The target is a bacterial antibiotic biosynthesis monooxygenase: MVIEYIRYRIDASRRDEFERAYAEGSRSLETSSHCLTYEVGRGVEDPESYIVRIEWDSVEGHEQGFRKSPEFGEFFAAVKPFFDDIQEMRHYEAIGPTVA

The starting binder is a nanobody (VHH): EVQLVESGGGLVQPGGSLRLSCAASGFKSRVGATAWFRQAPGKEREGVSGISLEDGRTYYADSVKGRFTISSDNAKNTVYLQMNSLRPEDTAVYYCARIYQFSDDEVSPDEVVYWGKGTLVTVSS

Structure prediction before any mutation:
């Protein structure tokens, strides 16, 4: 299991558009057998800051499974307009237990 | 406004060399990759090479390995494709593209975010 973090900076004038895009794109994540869970957060201290957290079964499951699937095409179409607003997009390993 | 502007295309003899440039402007992010695609007459657009903007990792299609070299100059926001030992089958319109990412085995048009306008390369005697 790996965690993907995608950090965005979204101008306030595009907030509703961005949140609708991820509401739509989340359906593609829910369809993928490689996506274990996901969440999207809006910054409290800075509401133009967003973080998307996606748990993938593996890097290979994300890159060779999801990204080559029809679900990716739908996801990409929904979120593509915000690609240039991404500040960071990387995989991480969890290094400790998660408290529910 | 984001732009990708290709330059360096032209007419060259077989065995010759050309250097293509892709100048990027108006982008806020350096996430993802820059790739070169080409489309020969009557053919589908195919991935040629890519370079990750984050770590400099590169990809080359088998048909160009050893002849083409992709590189980047981050200070100028420019990606280059050095094309050596050119053959008539390299004749195509070459497109620069900003892409989400590429795999070890392909550069796919399905991951293109922005296309350039293209530059024509003709390899003929």
């Amino acid at each position: 299991m790996v965690i993907e973090y995608i950090r965005y900076r979204i101008d306030a004038s595009r907030r509703d558009e961005f949140e609708r895009a991820y509401a739509e794109g989340s359906r593609s994540l829910e369809t993928s057998s490689h996506c274990l869970t996901y969440e999207v957060g809006r910054g409290v201290e800075d509401p133009e800051s967003y973080i998307v957290r996606i748990e993938w079964d593996s890097v290979e499951g994300h890159e060779q499974g999801f990204r080559k699937s029809p679900e990716f095409g739908e996801f990409f179409a929904a979120v593509k307009p915000f690609f240039d607003d991404i500040q960071e997009m990387r995989h991480y390993e969890a290094i400790g237990p998660t408290v529910a | 406004e984001v732009q990708l502007v290709e330059s360096g295309g032209g007419l060259v003899q077989p065995g010759g060399s050309l250097r293509l440039s892709c100048a990027a402007s108006g982008f806020k992010s350096r996430v993802g990759a820059t790739a070169w695609f080409r489309q020969a007459p009557g053919k589908e657009r195919e991935g040629v090479s890519g370079i990750s903007l984050e770590d400099g990792r590169t990809y080359y299609a088998d048909s160009v390995k050893g002849r083409f070299t992709i590189s980047s100059d981050n200070a100028k926001n420019t990606v280059y494709l050095q094309m050596n030992s050119l053959r008539p089958e390299d004749t195509a319109v070459y497109y620069c593209a900003r892409i989400y990412q590429f795999s070890d085995d392909e550069v796919s048009p399905d991951e293109v975010v922005y296309w350039g306008k293209g530059t024509l390369v003709t390899v003929s005697s």

The site is largely helical. The target's Phe72, Phe75, Phe76, Val79, Phe83, Ile86 and Met89 form a hydrophobic patch, bordered by polar residues including Glu63, Gln64, Arg67, Lys68, Lys80, Asp84, Asp85 and Arg90. All three of the nanobody's binding loops, CDR1 to CDR3, reach it. Residues are numbered sequentially along each chain, not by an antibody scheme, and replacements are always in the binder. All structures and binding outcomes here are computed estimates, and none has been measured.

Each step is made on the current lead and compared with it, beginning with the starting nanobody.

Step 1. In CDR1, Val31 rests against the target's Ile86 and Met89. In CDR3, Gln101 lies against the target's Arg67 and shares a backbone hydrogen bond with it. What follows from Val31 to Ala together with Gln101 to Gly?

Result: The variant is predicted to bind better and becomes the current lead. Ala31 touches Phe83 and Ile86, while Gly101 only grazes Arg67. Smaller residues may let the loops settle more comfortably, but neither replacement can be credited alone.

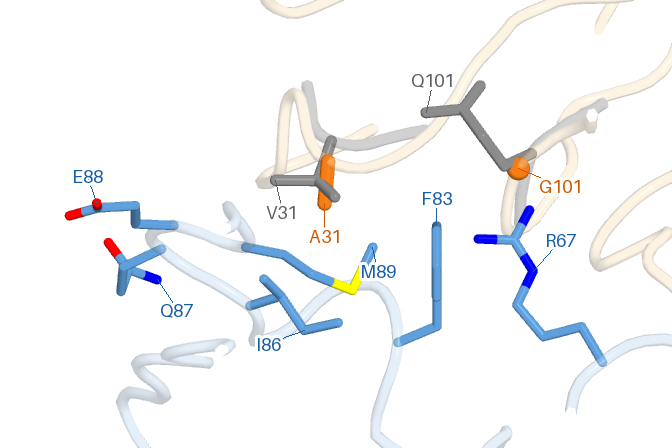
Val31 to Ala and Gln101 to Gly near the target's Arg67, Phe83, Ile86 and Met89, with old side chains gray, new ones orange and target residues blue. Here and below, any dashes link polar atoms that lie close in one sampled model; a bond that most other predictions lack is treated as absent in the text.

Step 2. Gly32 in CDR1 grazes the target's Phe83 and Met89, and Asp104 in CDR3 grazes its Gln64. How does Gly32 to Tyr with Asp104 to Asn fare?

Result: Computed binding goes down sharply. Tyr32 lies against Phe83, but the binder's Arg98 loses its contact there, and Asn104 holds no lasting contact. The ring may crowd a spot suited to glycine.

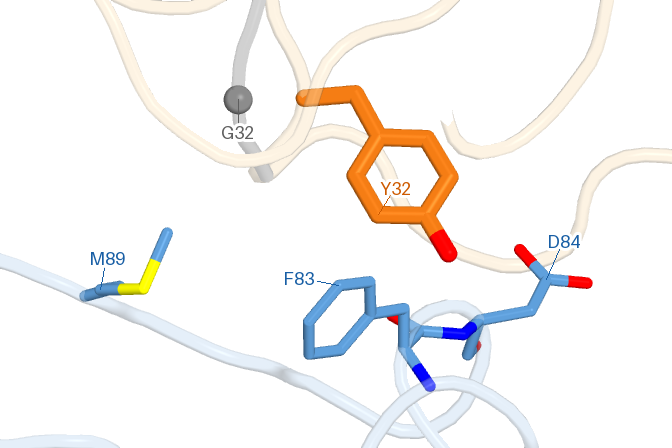
Gly32 to Tyr beside the target's Phe83, Asp84 and Met89.

Step 3. In CDR3, Ser103 hydrogen-bonds to the target's Gln64, and Val112 shares a backbone hydrogen bond with its Lys80. What do Ser103 to Asp and Val112 to Phe do together?

Result: The pair is predicted to impair binding severely. The variant cannot be placed reliably on the target, so its contacts are unknown. New charge near the target's Glu63 or extra bulk at position 112 could be responsible.

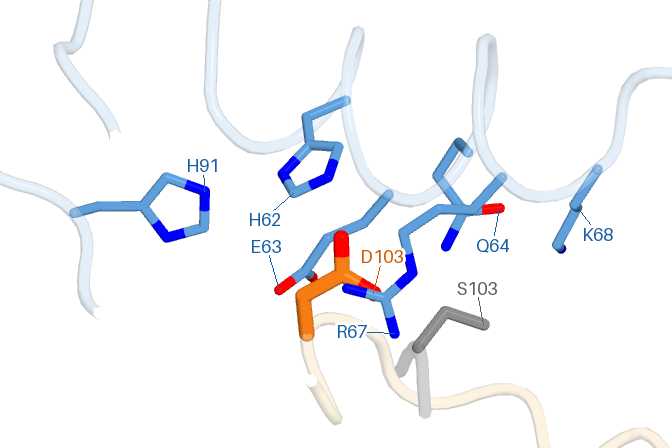
Ser103 to Asp, with the variant laid onto the earlier design's pose, near the target's Glu63, Gln64, Arg67 and Lys68.

Step 4. Tyr100 in CDR3 sits among the target's Arg67, Phe72, Phe76, Phe83 and Met89. What is the effect of Tyr100 to Trp?

Result: This replacement is expected to enhance affinity, and it joins the current lead. Trp100 keeps those neighbors and also reaches Phe75, Val79 and Ile86. Its larger double ring probably fills the hydrophobic patch more completely, shielding more nonpolar surface from water.

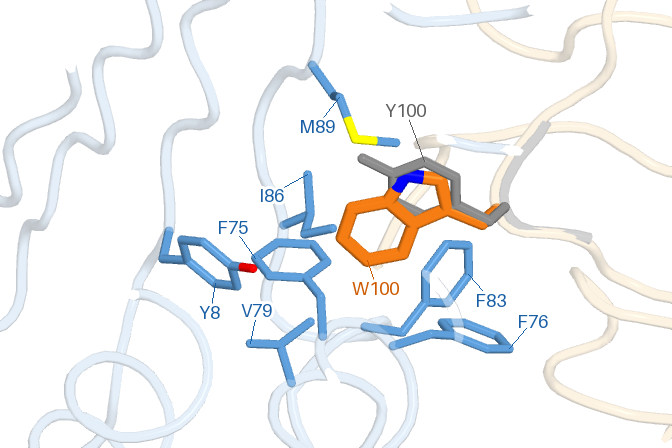
Tyr100 to Trp among the target's Phe75, Phe76, Val79, Phe83, Ile86 and Met89.

Step 5. Lys28 in CDR1 forms a salt bridge with the target's Asp85 and lies against Asp84, sharing a backbone hydrogen bond with it. Phe102 in CDR3 has a backbone hydrogen bond with the target's Arg67. What comes of Lys28 to Arg plus Phe102 to Ala?

Result: The variant is predicted to bind worse. Arg28 bridges to both aspartates and Ala102 keeps the backbone bond. Elsewhere, the binder's Asp105 loses its salt bridge to Lys68 and its Asp104 approaches the like-charged Glu63, suggesting an unfavorable shift in CDR3.

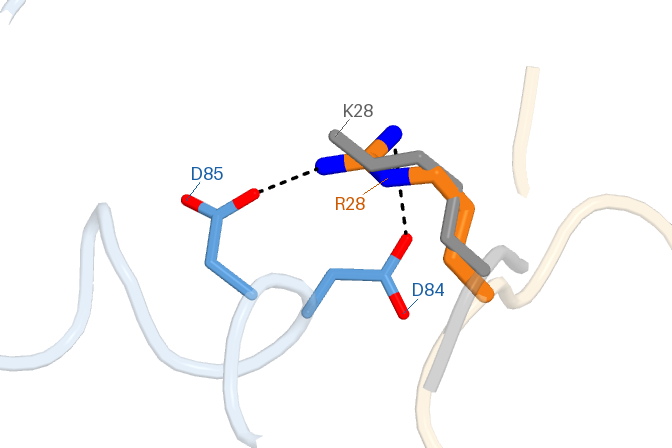
Lys28 to Arg beside the target's Asp84 and Asp85.

Step 6. What about Phe102 to Ala alone, at the residue whose backbone bonds to the target's Arg67?

Result: Computed binding goes down, so this replacement could account for the previous loss. The backbone bond survives, but the binder's Ser103 loses its hydrogen bond to Gln64 and Asp104 again nears Glu63. The ring may help shape the loop, an effect that would depend on the surrounding sequence.

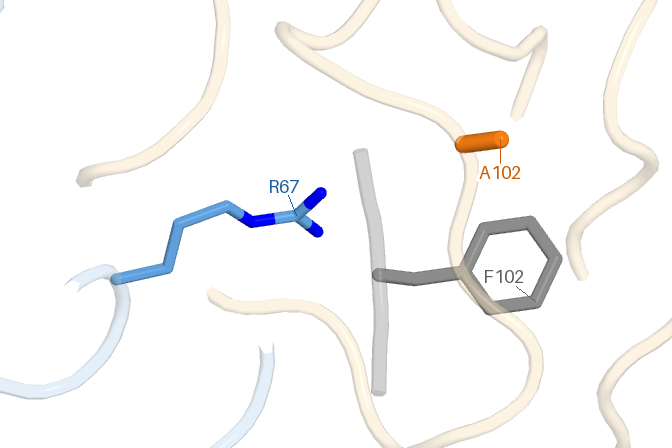
Phe102 to Ala beside the target's Arg67, with the old binder laid onto the new pose.

Step 7. Ile99 in CDR3 makes only glancing contact with the target's Phe83. How does Ile99 to Leu compare?

Result: Predicted binding is about the same, and the current lead stands. Leu99 is just as marginal to the interface, so exchanging these similar hydrophobic side chains probably matters little.

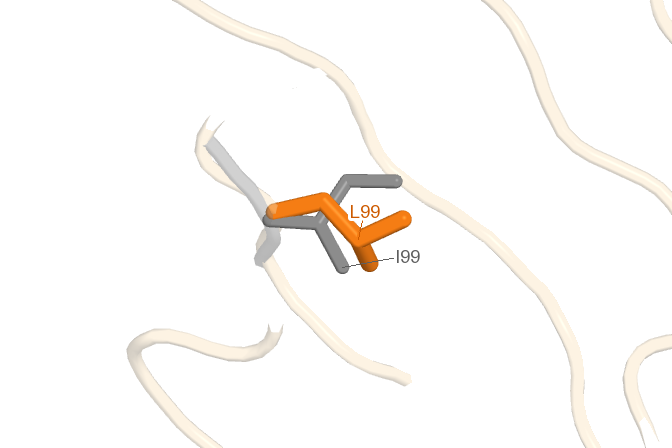
Ile99 to Leu, with no target residue close enough to be drawn.

Step 8. Gly32 grazes the target's Phe83 and Met89, and Asp104 grazes Gln64. Asp105 in CDR3 hydrogen-bonds to Gln64 and forms a salt bridge with the target's Lys68. What happens with Gly32 to Asp, Asp104 to Asn and Asp105 to Ser?

Result: The combination is expected to reduce affinity greatly. Asp32 finds no lasting partner, Asn104 skims Glu63 and Gln64, and Ser105 touches Gln64 without the Lys68 bridge. The binder's Lys28 and Ser29 both lose their backbone bonds to Asp84. A side chain at position 32 may dislodge CDR1, though the lost bridge could also contribute.

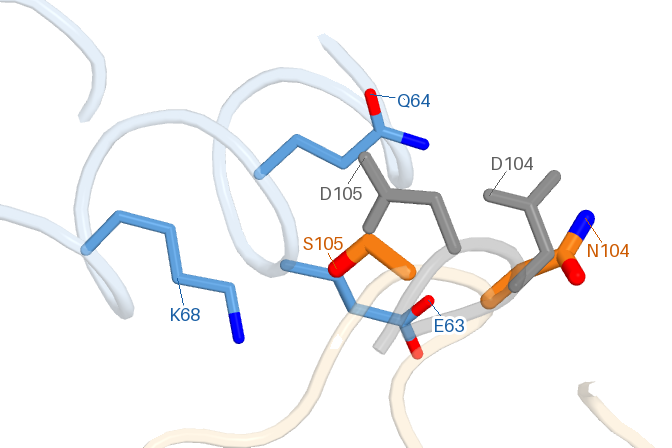
Asp105 to Ser and Asp104 to Asn near the target's Glu63, Gln64 and Lys68.

Step 9. Lys28 engages the target's Asp84 and Asp85, Phe102 bonds to Arg67, and Glu106 in CDR3 lies against Lys68. Where do Lys28 to Arg, Phe102 to Ala and Glu106 to Gly leave the design?

Result: Computed binding is essentially level, so none is kept. Arg28 bridges both aspartates but nears the target's like-charged Arg14. Gly106 loses contact, and the binder's Gly101 takes over the backbone bond to Arg67 from position 102. Glycine at 106 may help the loop accommodate Ala102, but the contacts do not settle this.

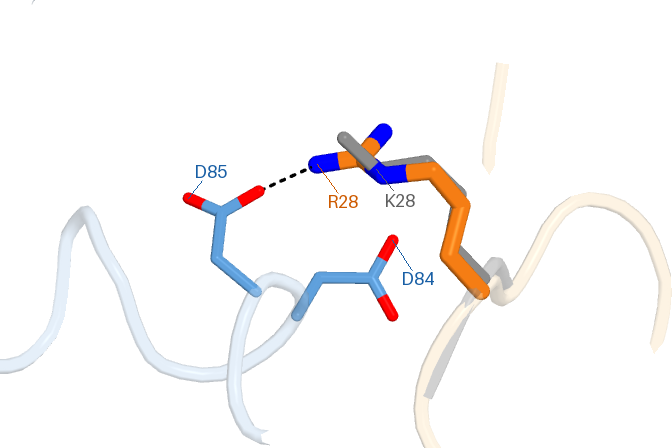
Lys28 to Arg next to the target's Asp84 and Asp85.

Step 10. Ser29 in CDR1 nestles against the target's Asp84, shares a backbone hydrogen bond with it, and also hydrogen-bonds to the backbone of Ile86. What does Ser29 to Lys do?

Result: It is predicted to impair binding. Lys29 merely skims Asp84, Ile86 and Gln87, and neighboring Lys28 loses its backbone bond to Asp84. Although lysine complements the nearby acids in charge, it seems too long to reproduce serine's close hydrogen bonding.

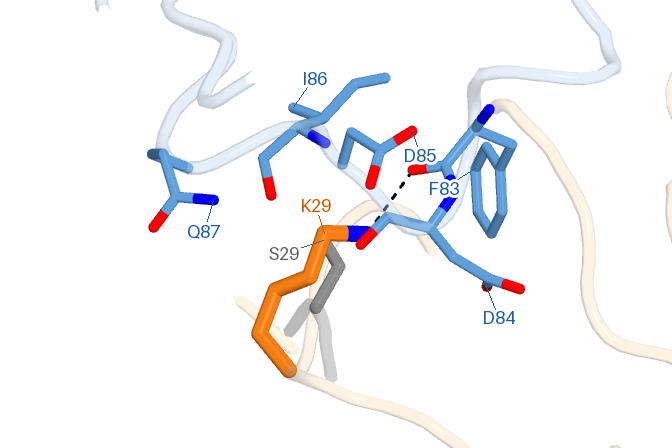
Ser29 to Lys near the target's Asp84, Asp85, Ile86 and Gln87.

Step 11. With Lys28 engaging the target's Asp84 and Asp85, and Ile99 grazing Phe83, how do Lys28 to Arg and Ile99 to Leu work together?

Result: No clear change in affinity is expected, and the current lead stays. Leu99 remains peripheral. Arg28 adds a salt bridge to Asp84 but again approaches the target's Arg14, which may offset the attraction.

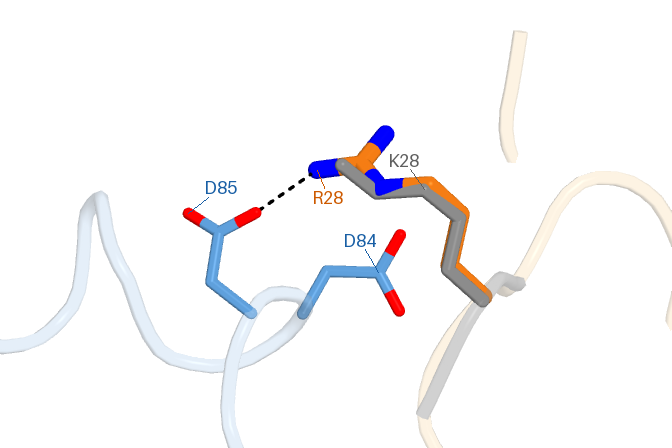
Lys28 to Arg with the target's Asp84 and Asp85.

Step 12. In CDR3, Phe102 bonds to the target's Arg67, Ser103 bonds to Gln64, and Pro109 has no regular partner on the target. What follows from Phe102 to Met, Ser103 to Thr and Pro109 to Glu?

Result: The variant is predicted to bind about as well and is not carried forward. Met102 grazes Glu63 and Arg67, Thr103 rests against Glu63, and Glu109 stays clear of the target. Gly101 again picks up the backbone bond to Arg67, so this stretch appears to have alternative ways of fitting.

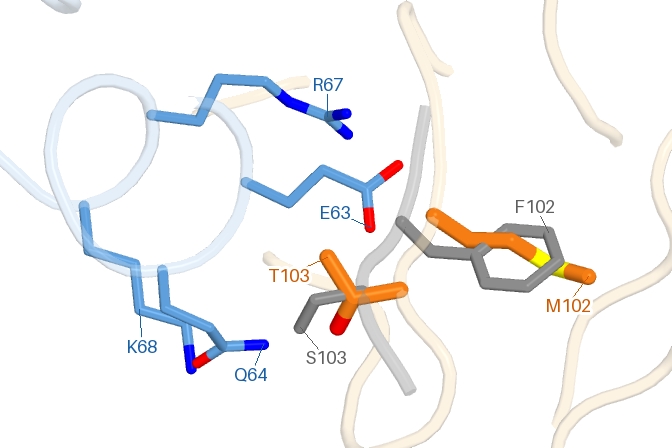
Ser103 to Thr and Phe102 to Met near the target's Glu63, Gln64, Arg67 and Lys68.

Step 13. In CDR2, Glu54 hydrogen-bonds to the backbone of the target's Met89, while Arg57 makes no lasting contact. Glu106 lies against the target's Lys68. What is the effect of Glu54 to Asp, Arg57 to Lys and Glu106 to Asp?

Result: Computed binding hardly moves, leaving the current lead in place. Asp54 forms a salt bridge with Arg90, and Lys57 remains unengaged. Asp106 bridges to Lys68 as the binder's Asp105 lets go of it and of Gln64. Every charge is preserved, and the gains and losses probably balance.

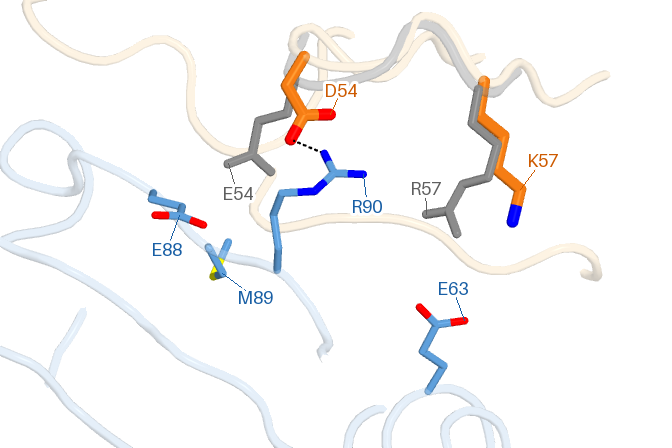
Glu54 to Asp and Arg57 to Lys near the target's Glu63, Glu88, Met89 and Arg90.

Step 14. Asp110 in CDR3 lightly brushes the target's Phe72 and Phe76. How does Asp110 to Gly fare?

Result: Predicted binding is roughly unchanged, and Asp110 stays. Gly110 brushes the same rings, suggesting that the acidic side chain adds little, although Phe102 loses its backbone bond to Arg67.

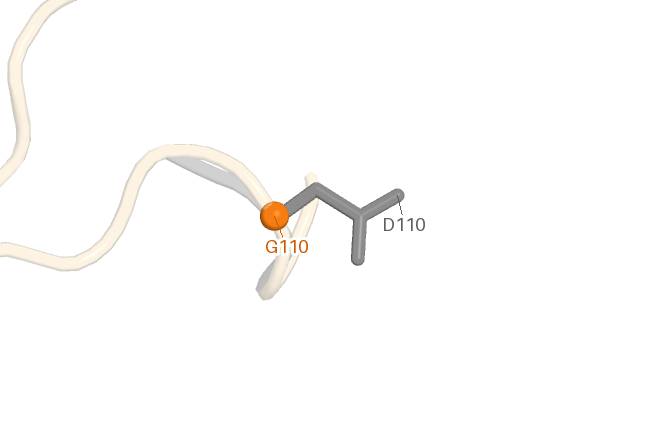
Asp110 to Gly, with no target residue near enough to be drawn.

Step 15. Lys28 engages the target's Asp84 and Asp85. In CDR2, Ser52 has no lasting target contact, while Asp55 lies against the target's Arg90 in a salt bridge. What comes of Lys28 to Arg, Ser52 to Gly and Asp55 to Ser?

Result: The trio is predicted to improve binding, and all three enter the current lead. Arg28 bridges both aspartates, while Gly52 and Ser55 stay off the target. The binder's Glu54 now pairs with Arg90, and Trp100 reaches Ile6 while leaving Arg67. Arg28 brought no net gain in earlier combinations, so the CDR2 replacements may matter, but none is isolated.

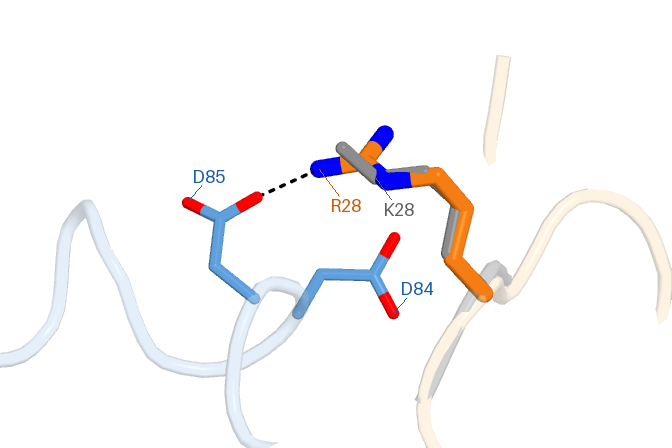
Lys28 to Arg alongside the target's Asp84 and Asp85.

Step 16. Trp100 now contacts the target's Ile6, Phe72, Phe75, Phe76, Val79, Phe83, Ile86 and Met89. What does Trp100 to Phe do?

Result: The variant is predicted to bind worse. Phe100 retains Phe72, Phe76, Phe83 and Met89 but falls short of the rest. Like tyrosine, it has a single ring, which suggests that tryptophan's advantage comes from size and shape more than from lacking a hydroxyl.

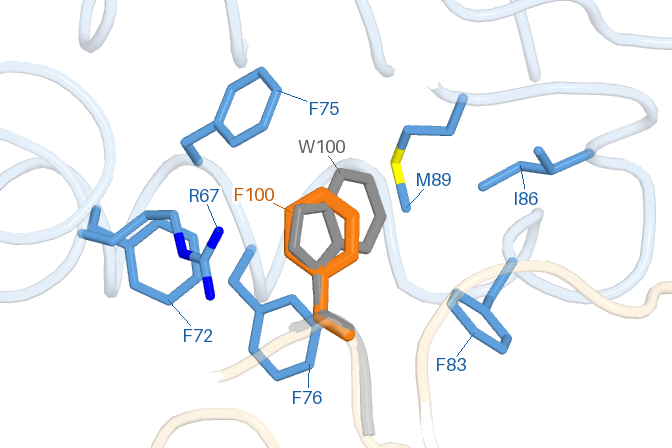
Trp100 to Phe among the target's Phe72, Phe75, Phe76, Phe83, Ile86 and Met89.

Step 17. Glu111 in CDR3 lies against the target's Arg67 and Phe72 and forms a salt bridge with Arg67. How does Glu111 to Leu compare?

Result: Affinity is expected to stay about level, so Glu111 remains. Leu111 touches both residues without the bridge, and Trp100 loses contact with Ile6, Phe72 and Phe75. Leucine's nonpolar surface may compensate, but the contacts alone do not explain the tie.

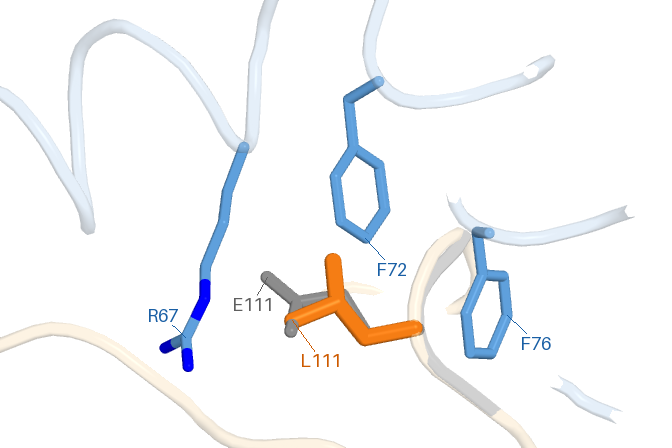
Glu111 to Leu beside the target's Arg67, Phe72 and Phe76.

Step 18. Asp104 skims the target's Glu63 and Gln64. What is the effect of Asp104 to Asn by itself?

Result: Computed binding stays much the same despite a new hydrogen bond to Gln64, and the replacement is not kept. This points to its companions as the likelier cause of the large losses in steps 2 and 8, although those began from earlier leads.

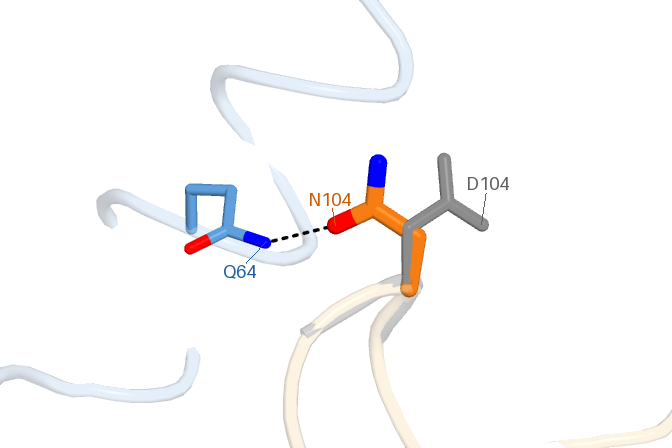
Asp104 to Asn beside the target's Gln64.

Step 19. Gly32 grazes the target's Phe83 and Met89, and Arg98 in CDR3 rests against Phe83. What happens with Gly32 to Phe and Arg98 to Phe?

Result: The variant is predicted to bind far worse. Phe32 touches Phe83 and Asp84, Phe98 makes no lasting contact, and Trp100 loses Ile6 and Phe72. Every variant replacing Gly32 shows a large predicted loss, suggesting little room there, though each also carries another replacement.

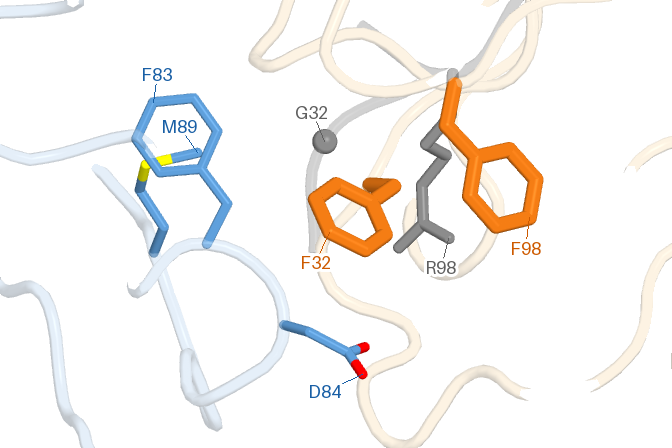
Gly32 to Phe and Arg98 to Phe near the target's Phe83, Asp84 and Met89.

The best design overall comes from step 15. It carries Lys28 to Arg, Val31 to Ala, Ser52 to Gly, Asp55 to Ser, Tyr100 to Trp and Gln101 to Gly. It is predicted to bind far better than the start, with a confidently modelled interface.

Its sequence is: EVQLVESGGGLVQPGGSLRLSCAASGFRSRAGATAWFRQAPGKEREGVSGIGLESGRTYYADSVKGRFTISSDNAKNTVYLQMNSLRPEDTAVYYCARIWGFSDDEVSPDEVVYWGKGTLVTVSS

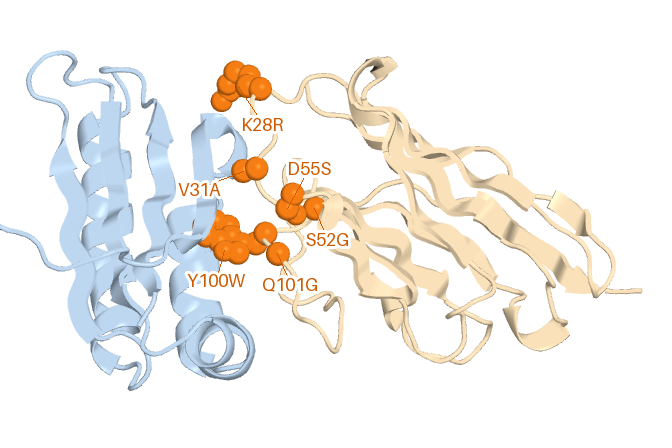
The whole final complex, with the target pale blue, the binder pale orange and the side chains that differ from the start as orange spheres.

For this target, the predictions most clearly favor a large aromatic side chain in the hydrophobic patch. Tryptophan at binder position 100 outperforms both tyrosine and phenylalanine, with Val113 and Arg98 also covering the target's Phe83. In CDR1, they favor a positive residue at 28 facing the target's Asp84 and Asp85, a small hydrogen-bonding serine at 29, and compact residues at 31 and 32.

Around the rim, the favored design pairs its Glu54 with the target's Arg90, Arg57 with Glu63, Asp105 and Glu106 with Lys68, and Glu111 with Arg67. Individual salt bridges often appear exchangeable, and added polar contacts do not reliably raise computed binding. The predictions argue against replacing Gly32, putting lysine at 29, shrinking Trp100, trimming Phe102 to alanine on its own, or combining Asp103 with Phe112.